# A minibinder for a TIGR00725 family protein

The target, an archaeal TIGR00725 family protein: MHAINIGIIGGSHTDDYYCSIAYKVGELLAKKNIVVICGGKEGIMECVSKGVSDNNGIVIGILPGNDKTEGNRYLTIAMPTGIGYMRNFLIVRASDALIAIEGFSGTTSEAAFAISEGKTVVSIGDLDIKRKETDGKLIRASDPEEAVEIAISEATKHAHNKIDKSL

The starting design, a 69-residue minibinder: MSEEQKKILLKTVKELYELFGEMKAEFQKLEENGESFGGIPIVKQDDDFDELFKNAKESLPDDVKQILQ

The two are predicted to dock like this:
């Protein structure tokens, strides 16, 4: 696999501060030719999607319902699943690494699942998850540039490990 | 969208639908064994998968759709 997928997890409601952070994350990922995966709805998901779209990137929204029109207007493609909240597992599994922005209980559960599956989550926010040594990483970042740099580095390592195991 | 981006998008969408199928099969096995995920029914009817795939393909730009066969 040559393309790098980075998942964005964050709430469906946000403020201007975290929206501007999410927008910048999307911009930076688009400029690095990263495929962005998100839940495709409002809030952090929409802010990131706009950053990607304004910068001619690829953002795929994995939607909980059956209607692609429920996706935000900045998605490159909406993928309805019809499995509701459970679509968050698909976001995690599709991603080589993830960036969590702000975040509440739903974001925490997604991050914990990702870490338990051996993936790195980079957090701009206050997530704290108790981890085993064999789990994935939770890495804090102070700004969008740091978060994107770390997430791409970790996603690249993850993609490389998949190639090695397939040999 | 560049030709390279179109190829990346198509490959990624195909991989996502393969992952979705694998995940759905995993959840169906859990339900058959009397397990559930937090008390919530996991399994949806399998006939919805083909409709979901069709709907995702139709949301692609027209020139990208021509690449999918």
């Amino acid at each position: 696999m040559h393309a790098i997928n980075i998942g964005i997890i964050g709430g469906s409601h946000t403020d201007d501060y975290y929206c501007s952070i999410a927008y910048k994350v999307g911009e930076l990922l688009a400029k690095k030719n990263i495929v962005v995966i998100c839940g495709g709805k409002e809030g952090i998901m929409e802010c990131v999607s706009k950053g990607v779209s304004d910068n001619n990137g690829i953002v795929i929204g994995i939607l909980p319902g059956n209607d692609k029109t429920e996706g935000n207007r900045y998605l490159t493609i909406a993928m309805p699943t019809g499995i509701g909240y459970m679509r968050n597992f698909l976001i995690v599994r599709a991603s080589d690494a993830l960036i969590a922005i702000e975040g509440f209980s739903g974001t925490t559960s997604e991050a914990a699942f990702a870490i338990s599956e051996g993936k790195t989550v980079v957090s701009i926010g206050d997530l704290d998850i108790k981890r085993k040594e064999t789990d994935g990483k939770l890495i804090r970042a102070s700004d969008p540039e740091e978060a994107v740099e770390i997430a791409i580095s970790e996603a690249t390592k993850h993609a490389h490990n998949k190639i090695d195991k397939s040999l | 969208m560049s030709e390279e981006q179109k190829k990346i998008l198509l490959k990624t969408v195909k991989e996502l639908y393969e992952l979705f199928g694998e995940m759905k099969a995993e959840f169906q096995k859990l339900e058959e064994n009397g397990e559930s995920f937090g008390g919530i029914p996991i399994v949806k009817q399998d006939d919805d998968f083909d409709e979901l795939f069709k709907n995702a393909k139709e949301s692609l730009p027209d020139d990208v759709k021509q690449i999918l066969q």

The site centers on a hydrophobic patch formed by the target's strand residues Ile58, Ile60, Ile77 and Met79 and its helix residues Met86, Phe89 and Leu90, with Arg93 alongside. The binder lays helix 1 across this patch and follows it with a long loop and helix 2.

All structures and changes in binding described here come from computation, not from experiment. Each variant is compared with the parent, the best design up to that point, and substitutions always refer to the binder.

## Helix 1 and the long loop

Problem: Phe27, in helix 1, packs against target Met86 and Phe89, while Gly38, in the loop, has no steady contact. What does Phe27→Met/Gly38→His do?

Solution: Predicted binding is stronger, and this variant becomes the parent. Met27 keeps the Met86 contact, and His38 reaches target Phe113. Binder Ile40 now meets target Tyr85 and Phe89, and binder Leu52 meets target Gly82. The loop probably settles more closely, though either substitution could be responsible.

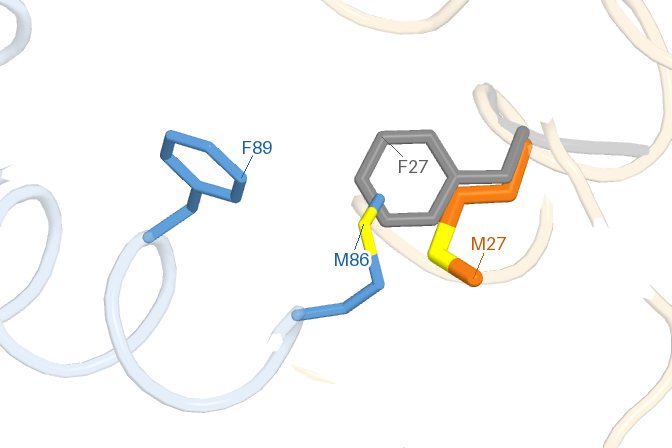
Phe27→Met beside target Met86 and Phe89, with the old side chain gray, the new one orange and target residues blue. Here and below, any dashes link polar atoms that lie close in one sampled model; the text counts only contacts that most of the models share.

Problem: In helix 1, Phe20 contacts target Met79, Thr81, Ile83 and Leu90, and Glu26 forms a salt bridge with target Arg93. Loop residue Gln45 grazes target Gly82 and Ile83. How does Phe20→Met/Glu26→Ser/Gln45→Pro fare?

Solution: Predicted binding is far weaker, and no reliable pose emerges. Losing an aromatic ring, losing a charge pair and stiffening the loop could each contribute.

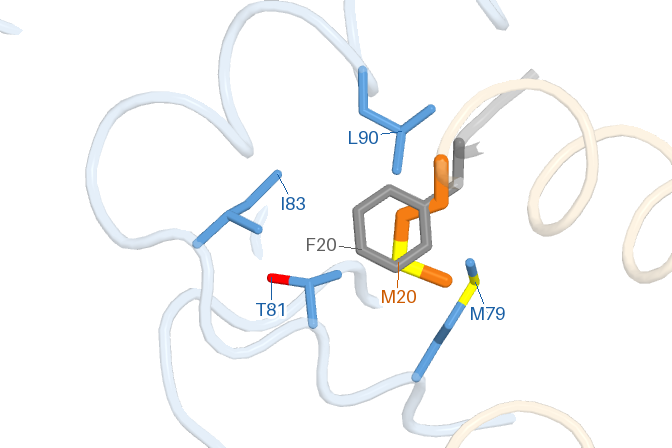
Phe20→Met with target Met79, Thr81, Ile83 and Leu90.

Problem: Along helix 1, Glu15 has no steady partner, Tyr17 rests on target Met79, and Met23 lies against target Phe89 and Leu90. What follows from Glu15→Arg/Tyr17→Phe/Met23→Gln?

Solution: The result is a new parent with stronger predicted binding. Arg15 is still unpartnered, and Phe17 keeps Met79. Gln23 touches Leu90 and hydrogen-bonds to the target's Met86 backbone. Binder His38 and Asn55 gain hydrogen bonds to target Arg93 and the Asn66 backbone, respectively. These polar links may explain the gain, but no substitution is tested alone.

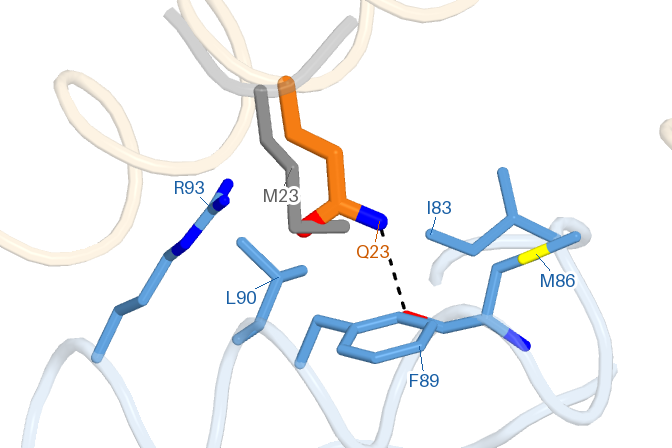
Met23→Gln near target Met86, Phe89 and Leu90.

Problem: Gln23 bonds to the target's Met86 backbone. In the loop, Phe37 covers target Met86 and Phe89, and Asp47 brushes target Asn66. What about Gln23→Asp/Phe37→Val/Asp47→Thr?

Solution: The complex can no longer be placed with confidence, and predicted binding is much weaker. Aspartate lacks glutamine's reach and hydrogen-bond donor, while valine covers less surface than phenylalanine. Either loss could matter.

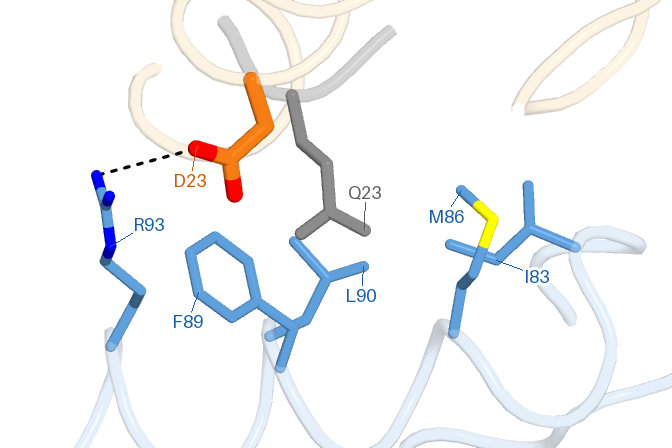
Gln23→Asp near target Met86, Phe89 and Leu90.

Problem: Phe20 sits among target Met79, Thr81, Ile83 and Leu90, and loop residue Ile40 contacts target Tyr85, Met86 and Phe89. What is expected of Phe20→Asn/Ile40→Trp?

Solution: Predicted binding is far weaker. Asn20 retains only Met79 and Leu90, and Trp40 trades Met86 for target Ser109. A small polar amide probably suits this greasy hollow poorly, although the bulky tryptophan may share the blame.

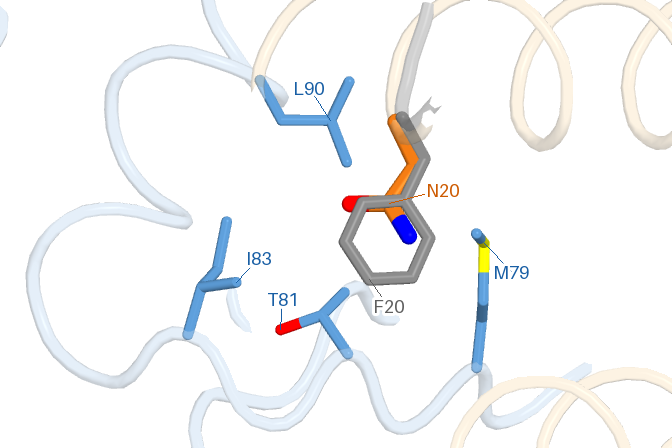
Phe20→Asn with target Met79, Thr81, Ile83 and Leu90.

## Helix 2 and the hydrophobic patch

Problem: Phe37 lies on target Met86 and Phe89, and Leu52, in helix 2, lies on target Gly82. How does Phe37→Tyr/Leu52→Pro compare?

Solution: It has weaker predicted binding. Tyr37 keeps its packing and adds a hydrogen bond to target Arg93, but Pro52 only skims target Thr81 and Ile83, and binder Phe20 loses Ile83. Proline may distort helix 2 enough to outweigh the added bond.

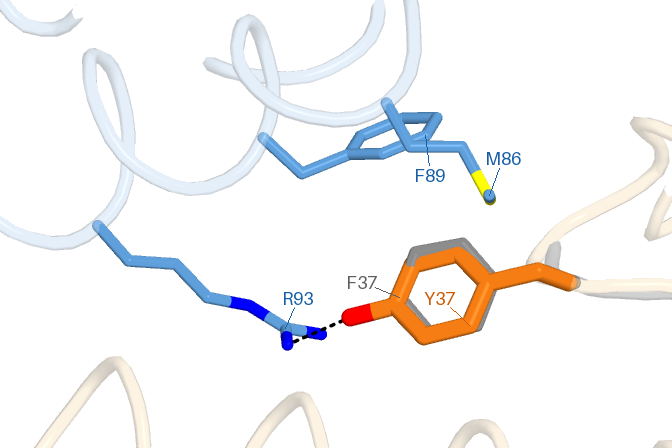
Phe37→Tyr with target Met86, Phe89 and Arg93.

Problem: Asn55, in helix 2, bonds to the target's Asn66 backbone, and Pro61, just past that helix, touches target Ile77. What does Asn55→Asp/Pro61→Asp change?

Solution: Predicted binding is about the same, so the parent stays. Neither aspartate holds a steady contact. Binder Asp63, however, pairs with target Lys68, and binder Leu60 reaches target Met79, perhaps offsetting the losses.

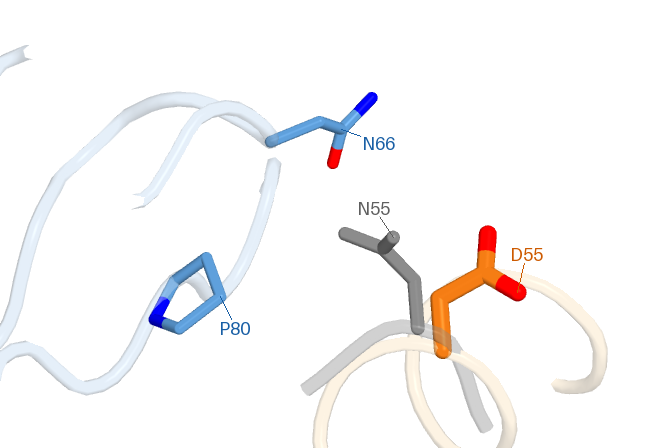
Asn55→Asp near target Asn66 and Pro80.

Problem: Leu16 contacts target Ile60, Met79 and Ala94, one helical turn from Phe20 and its contacts with target Met79, Thr81, Ile83 and Leu90. What happens with Leu16→Asp/Phe20→Val?

Solution: Predicted binding becomes much weaker. Asp16 keeps only Met79, and Val20 only Leu90. The likely costs are a charge placed against nonpolar surface and a hollow left underfilled.

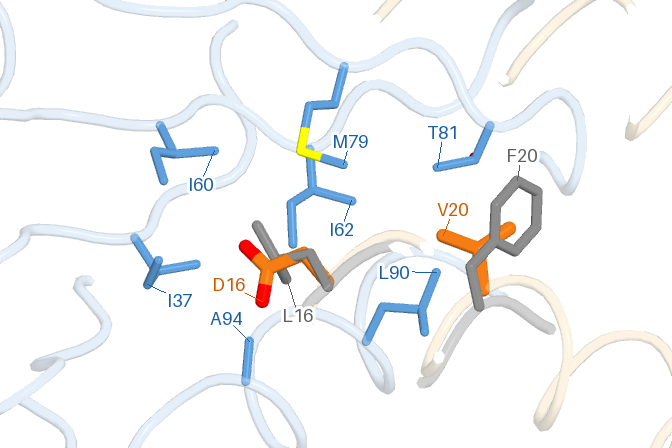
Leu16→Asp/Phe20→Val near target Ile60, Met79, Leu90 and Ala94.

Problem: Phe20 packs between target Met79 and Leu90, Gln23 bonds to the target's Met86 backbone, and Glu26 pairs with target Arg93. What is the effect of Phe20→Tyr/Gln23→Asn/Glu26→Lys?

Solution: Far weaker binding is predicted, without a dependable pose. Tyrosine brings a hydroxyl into nonpolar surroundings, asparagine may fall short of the backbone, and lysine would face a like charge. These effects cannot be separated.

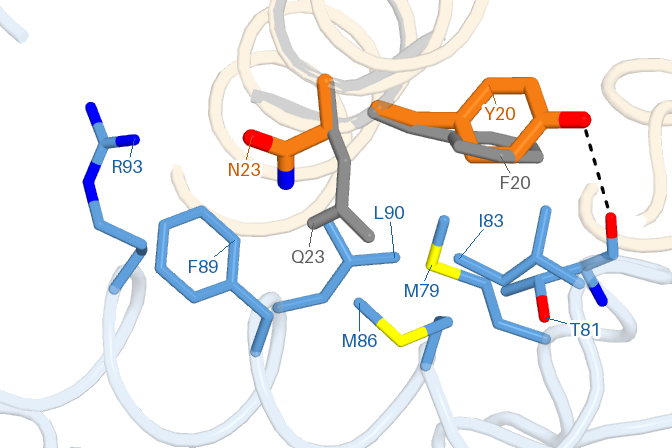
Phe20→Tyr/Gln23→Asn near target Met79, Met86, Leu90 and Arg93.

## The target's strands and neighboring loops

Problem: Thr12, in helix 1, packs on target Ile60, while Phe53, in helix 2, has no steady contact. How does Thr12→Ser/Phe53→Tyr perform?

Solution: Predicted binding is stronger, and both substitutions are carried forward. Ser12 hydrogen-bonds to target Asn5 and touches target Val35, while Tyr53 stays unengaged. Binder Arg15 now forms a salt bridge with target Asp96, and binder Leu16 reaches target Ile62. The smaller serine may let helix 1 reseat itself, though a role for Tyr53 remains possible.

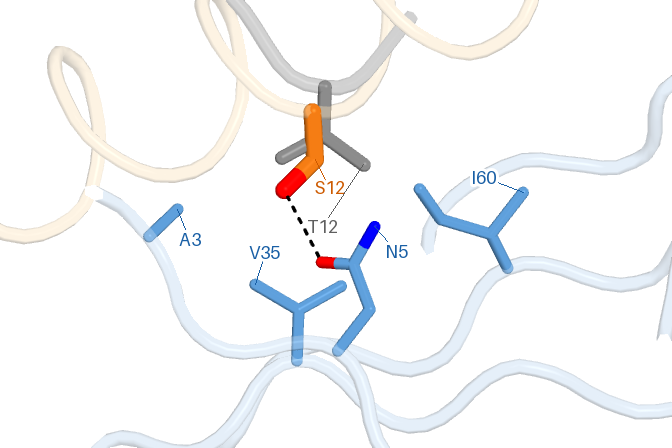
Thr12→Ser with target Ala3, Asn5, Val35 and Ile60.

Problem: Val13, in helix 1, lightly touches target Ile60 and Ile77, and Phe20 contacts target Met79, Thr81, Ile83 and Leu90. What does Val13→Met/Phe20→Leu yield?

Solution: Predicted binding is far weaker. Yet Met13 packs on both isoleucines, and Leu20 keeps all of phenylalanine's partners, so the local contacts do not explain it. Helix 2 loses hydrogen bonds to target Asn66 and Lys68, suggesting that altered side-chain shapes shift the fit.

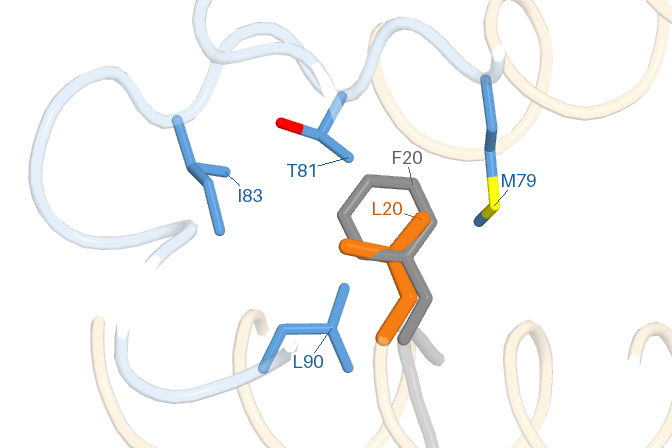
Phe20→Leu with target Met79, Thr81, Ile83 and Leu90.

Problem: Leu10, in helix 1, has no steady contact. Ser59, in helix 2, packs on target Lys68 and Pro80 and bonds to Lys68 through its backbone. What comes of Leu10→Lys/Ser59→Ala?

Solution: This variant takes over as parent, with stronger predicted binding. Lys10 finds no partner, and Ala59 preserves serine's contacts, which evidently need no hydroxyl. Binder Gln45 gains packing on target Gly65 and a bond to the target's Asn66 backbone. Alanine may steady the helix, and lysine may suit an exposed position, but both explanations are tentative.

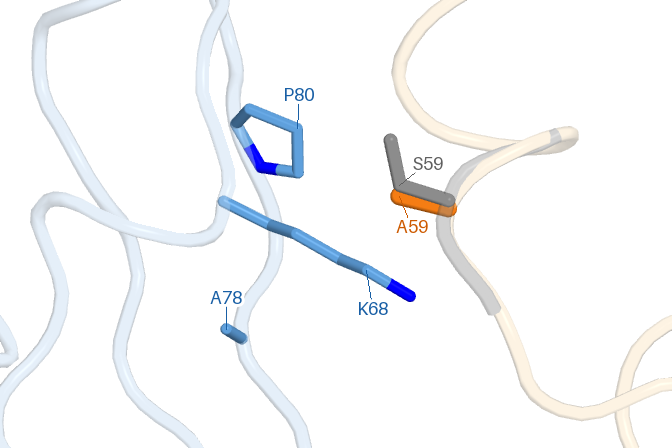
Ser59→Ala with target Lys68, Ala78 and Pro80.

## The rim and outer surface

Problem: Lys7, in helix 1, and loop residues Ile42 and Asp47 all lack steady target contacts. What does Lys7→Glu/Ile42→Met/Asp47→Leu do?

Solution: It makes predicted binding much weaker. Of the new residues, only Met42 even grazes the target, at Met86. Binder Leu16 loses target Ile62 and Leu90, and binder Phe20 loses target Thr81, hinting at an indirect disturbance of the central packing.

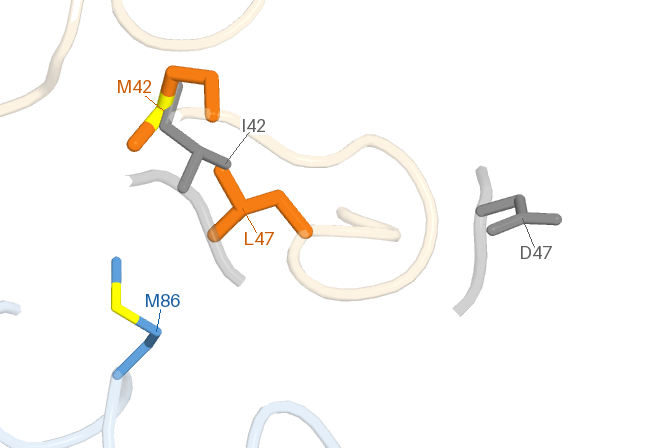
Ile42→Met/Asp47→Leu near target Met86, with the old binder laid onto the new pose.

Problem: Neither Glu3, in helix 1, nor Ser36, in the loop, steadily touches the target. How does Glu3→Lys/Ser36→Glu turn out?

Solution: Predicted binding is far weaker, although neither new residue makes contact. Binder Gln45 loses target Gly65 and its bond to the Asn66 backbone, and binder Leu16 loses target Leu90. A change in loop shape is one possible cause.

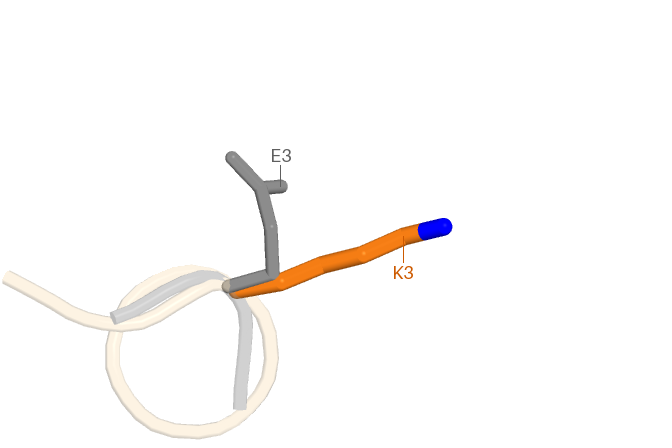
Glu3→Lys, with no target residue close enough to draw.

Problem: Glu18 and Lys29, both in helix 1, have no steady target partners. What follows from Glu18→Asp/Lys29→Glu?

Solution: Predicted binding is essentially unchanged, and the parent is retained. No contacts are gained or lost, as would suit positions facing solvent.

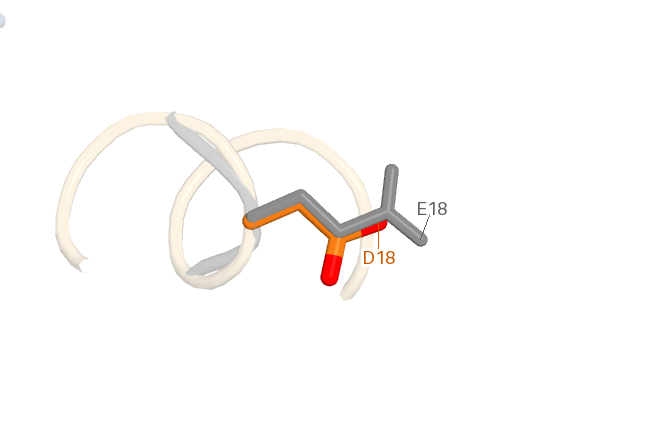
Glu18→Asp, with no target residue within drawing range.

Problem: Ser36, in the loop, and Lys54, in helix 2, make no steady contact. What about Ser36→Glu/Lys54→Glu?

Solution: Much weaker binding is predicted. Neither glutamate engages the target, but binder Leu16 slips off target Ile62 and Leu90, and binder Phe20 off target Met79. Both variants containing Ser36→Glu fare poorly, which casts suspicion on it without isolating it.

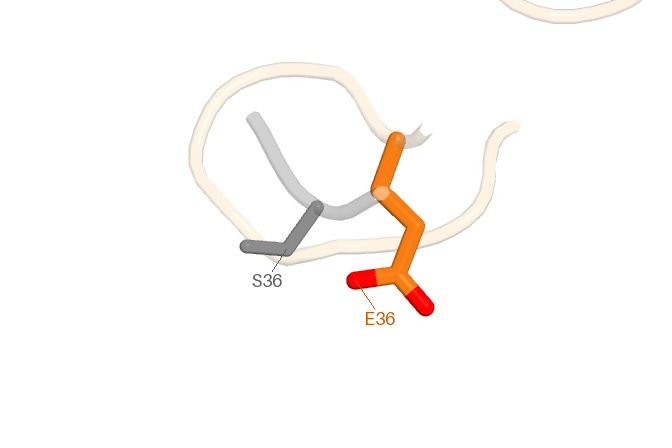
Ser36→Glu, with no target residue near enough to show.

Problem: Ser12 bonds to target Asn5 and touches target Val35. Gln45 contacts target Gly65 and hydrogen-bonds with target Asn66 and Gly82. What is the effect of Ser12→Tyr/Gln45→Leu?

Solution: Predicted binding is weaker. Tyr12 packs on target Ala3, Asn5 and Val35 and bonds to the target backbone at Ala3 and Ile4. Leu45 touches only target Ile83. The lost glutamine bonds may outweigh tyrosine's gains, or the larger ring may displace helix 1.

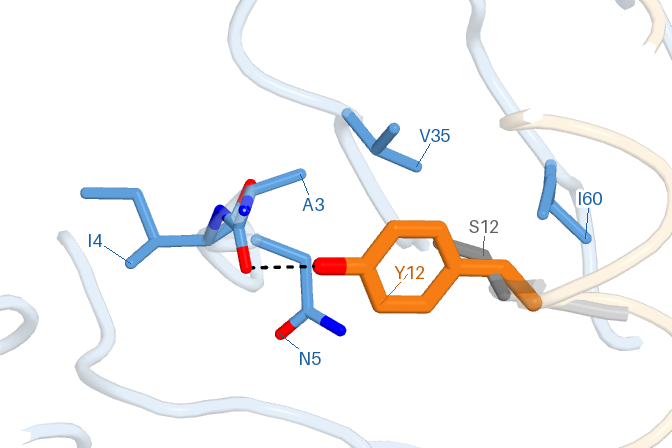
Ser12→Tyr with target Ala3, Ile4, Asn5 and Val35.

Problem: In helix 1, Lys11 brushes target Met1, and Glu31 has no steady contact. Loop residue Lys44 skims target Gly82 and Ile83. How does Lys11→Ala/Glu31→Lys/Lys44→Glu compare?

Solution: Predicted binding holds roughly level, and the parent stays. None of the new residues makes steady contact. Gln45 loses its Gly65 contact and its bonds to the target backbone, so these seem dispensable here.

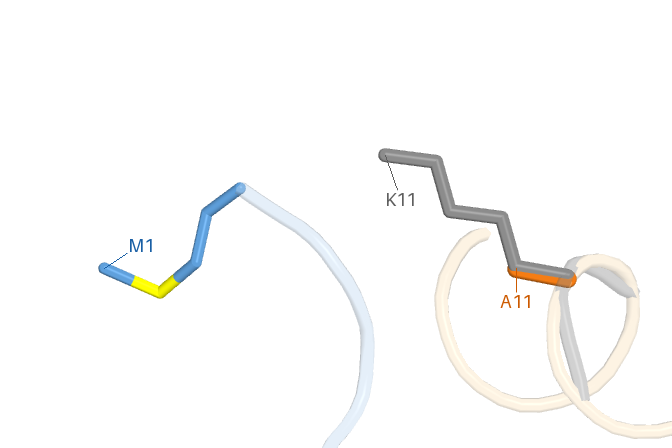
Lys11→Ala near target Met1.

## What the target wants

The best design carries Leu10→Lys/Thr12→Ser/Glu15→Arg/Tyr17→Phe/Met23→Gln/Phe27→Met/Gly38→His/Phe53→Tyr/Ser59→Ala. Its interface is modelled with confidence, and its predicted binding is far stronger than the starting design's.

Its sequence: MSEEQKKILKKSVKRLFELFGEQKAEMQKLEENGESFHGIPIVKQDDDFDELYKNAKEALPDDVKQILQ

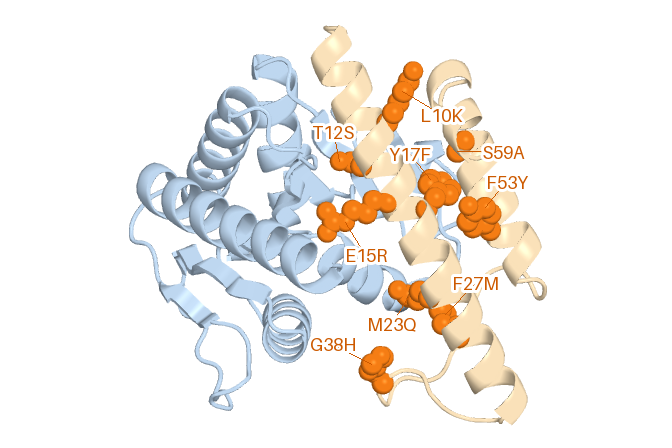
The final complex, with the target pale blue, the binder pale orange and side chains that differ from the start as orange spheres.

The predictions favor a hydrophobic face on helix 1, with binder Leu9, Leu16, Phe17 and Phe20 covering target Ile58, Ile60, Ile62, Met79 and Leu90. Phenylalanine looks especially valuable at position 20: every variant replacing it has far weaker predicted binding, though each carries other substitutions too.

Around this face, they favor polar binder residues matched to target partners: a small Ser12 for Asn5, Arg15 for Asp96, Gln23 for the Met86 and Leu90 backbone, and Glu26 for Arg93. In the loop, Phe37, His38 and Ile40 cover target Phe89 and its neighbors, while Gln45 reaches target Asn66. In helix 2, alanine at position 59 suffices against target Lys68 and Pro80.

The predictions argue against charge at position 16, shorter side chains at 23, loss of the acid at 26, proline in helix 2 and glutamate at 36, all judged from combined substitutions. Binder positions 11, 18, 29, 31 and 44 appear tolerant, but a residue that does not touch the target is not necessarily free to change.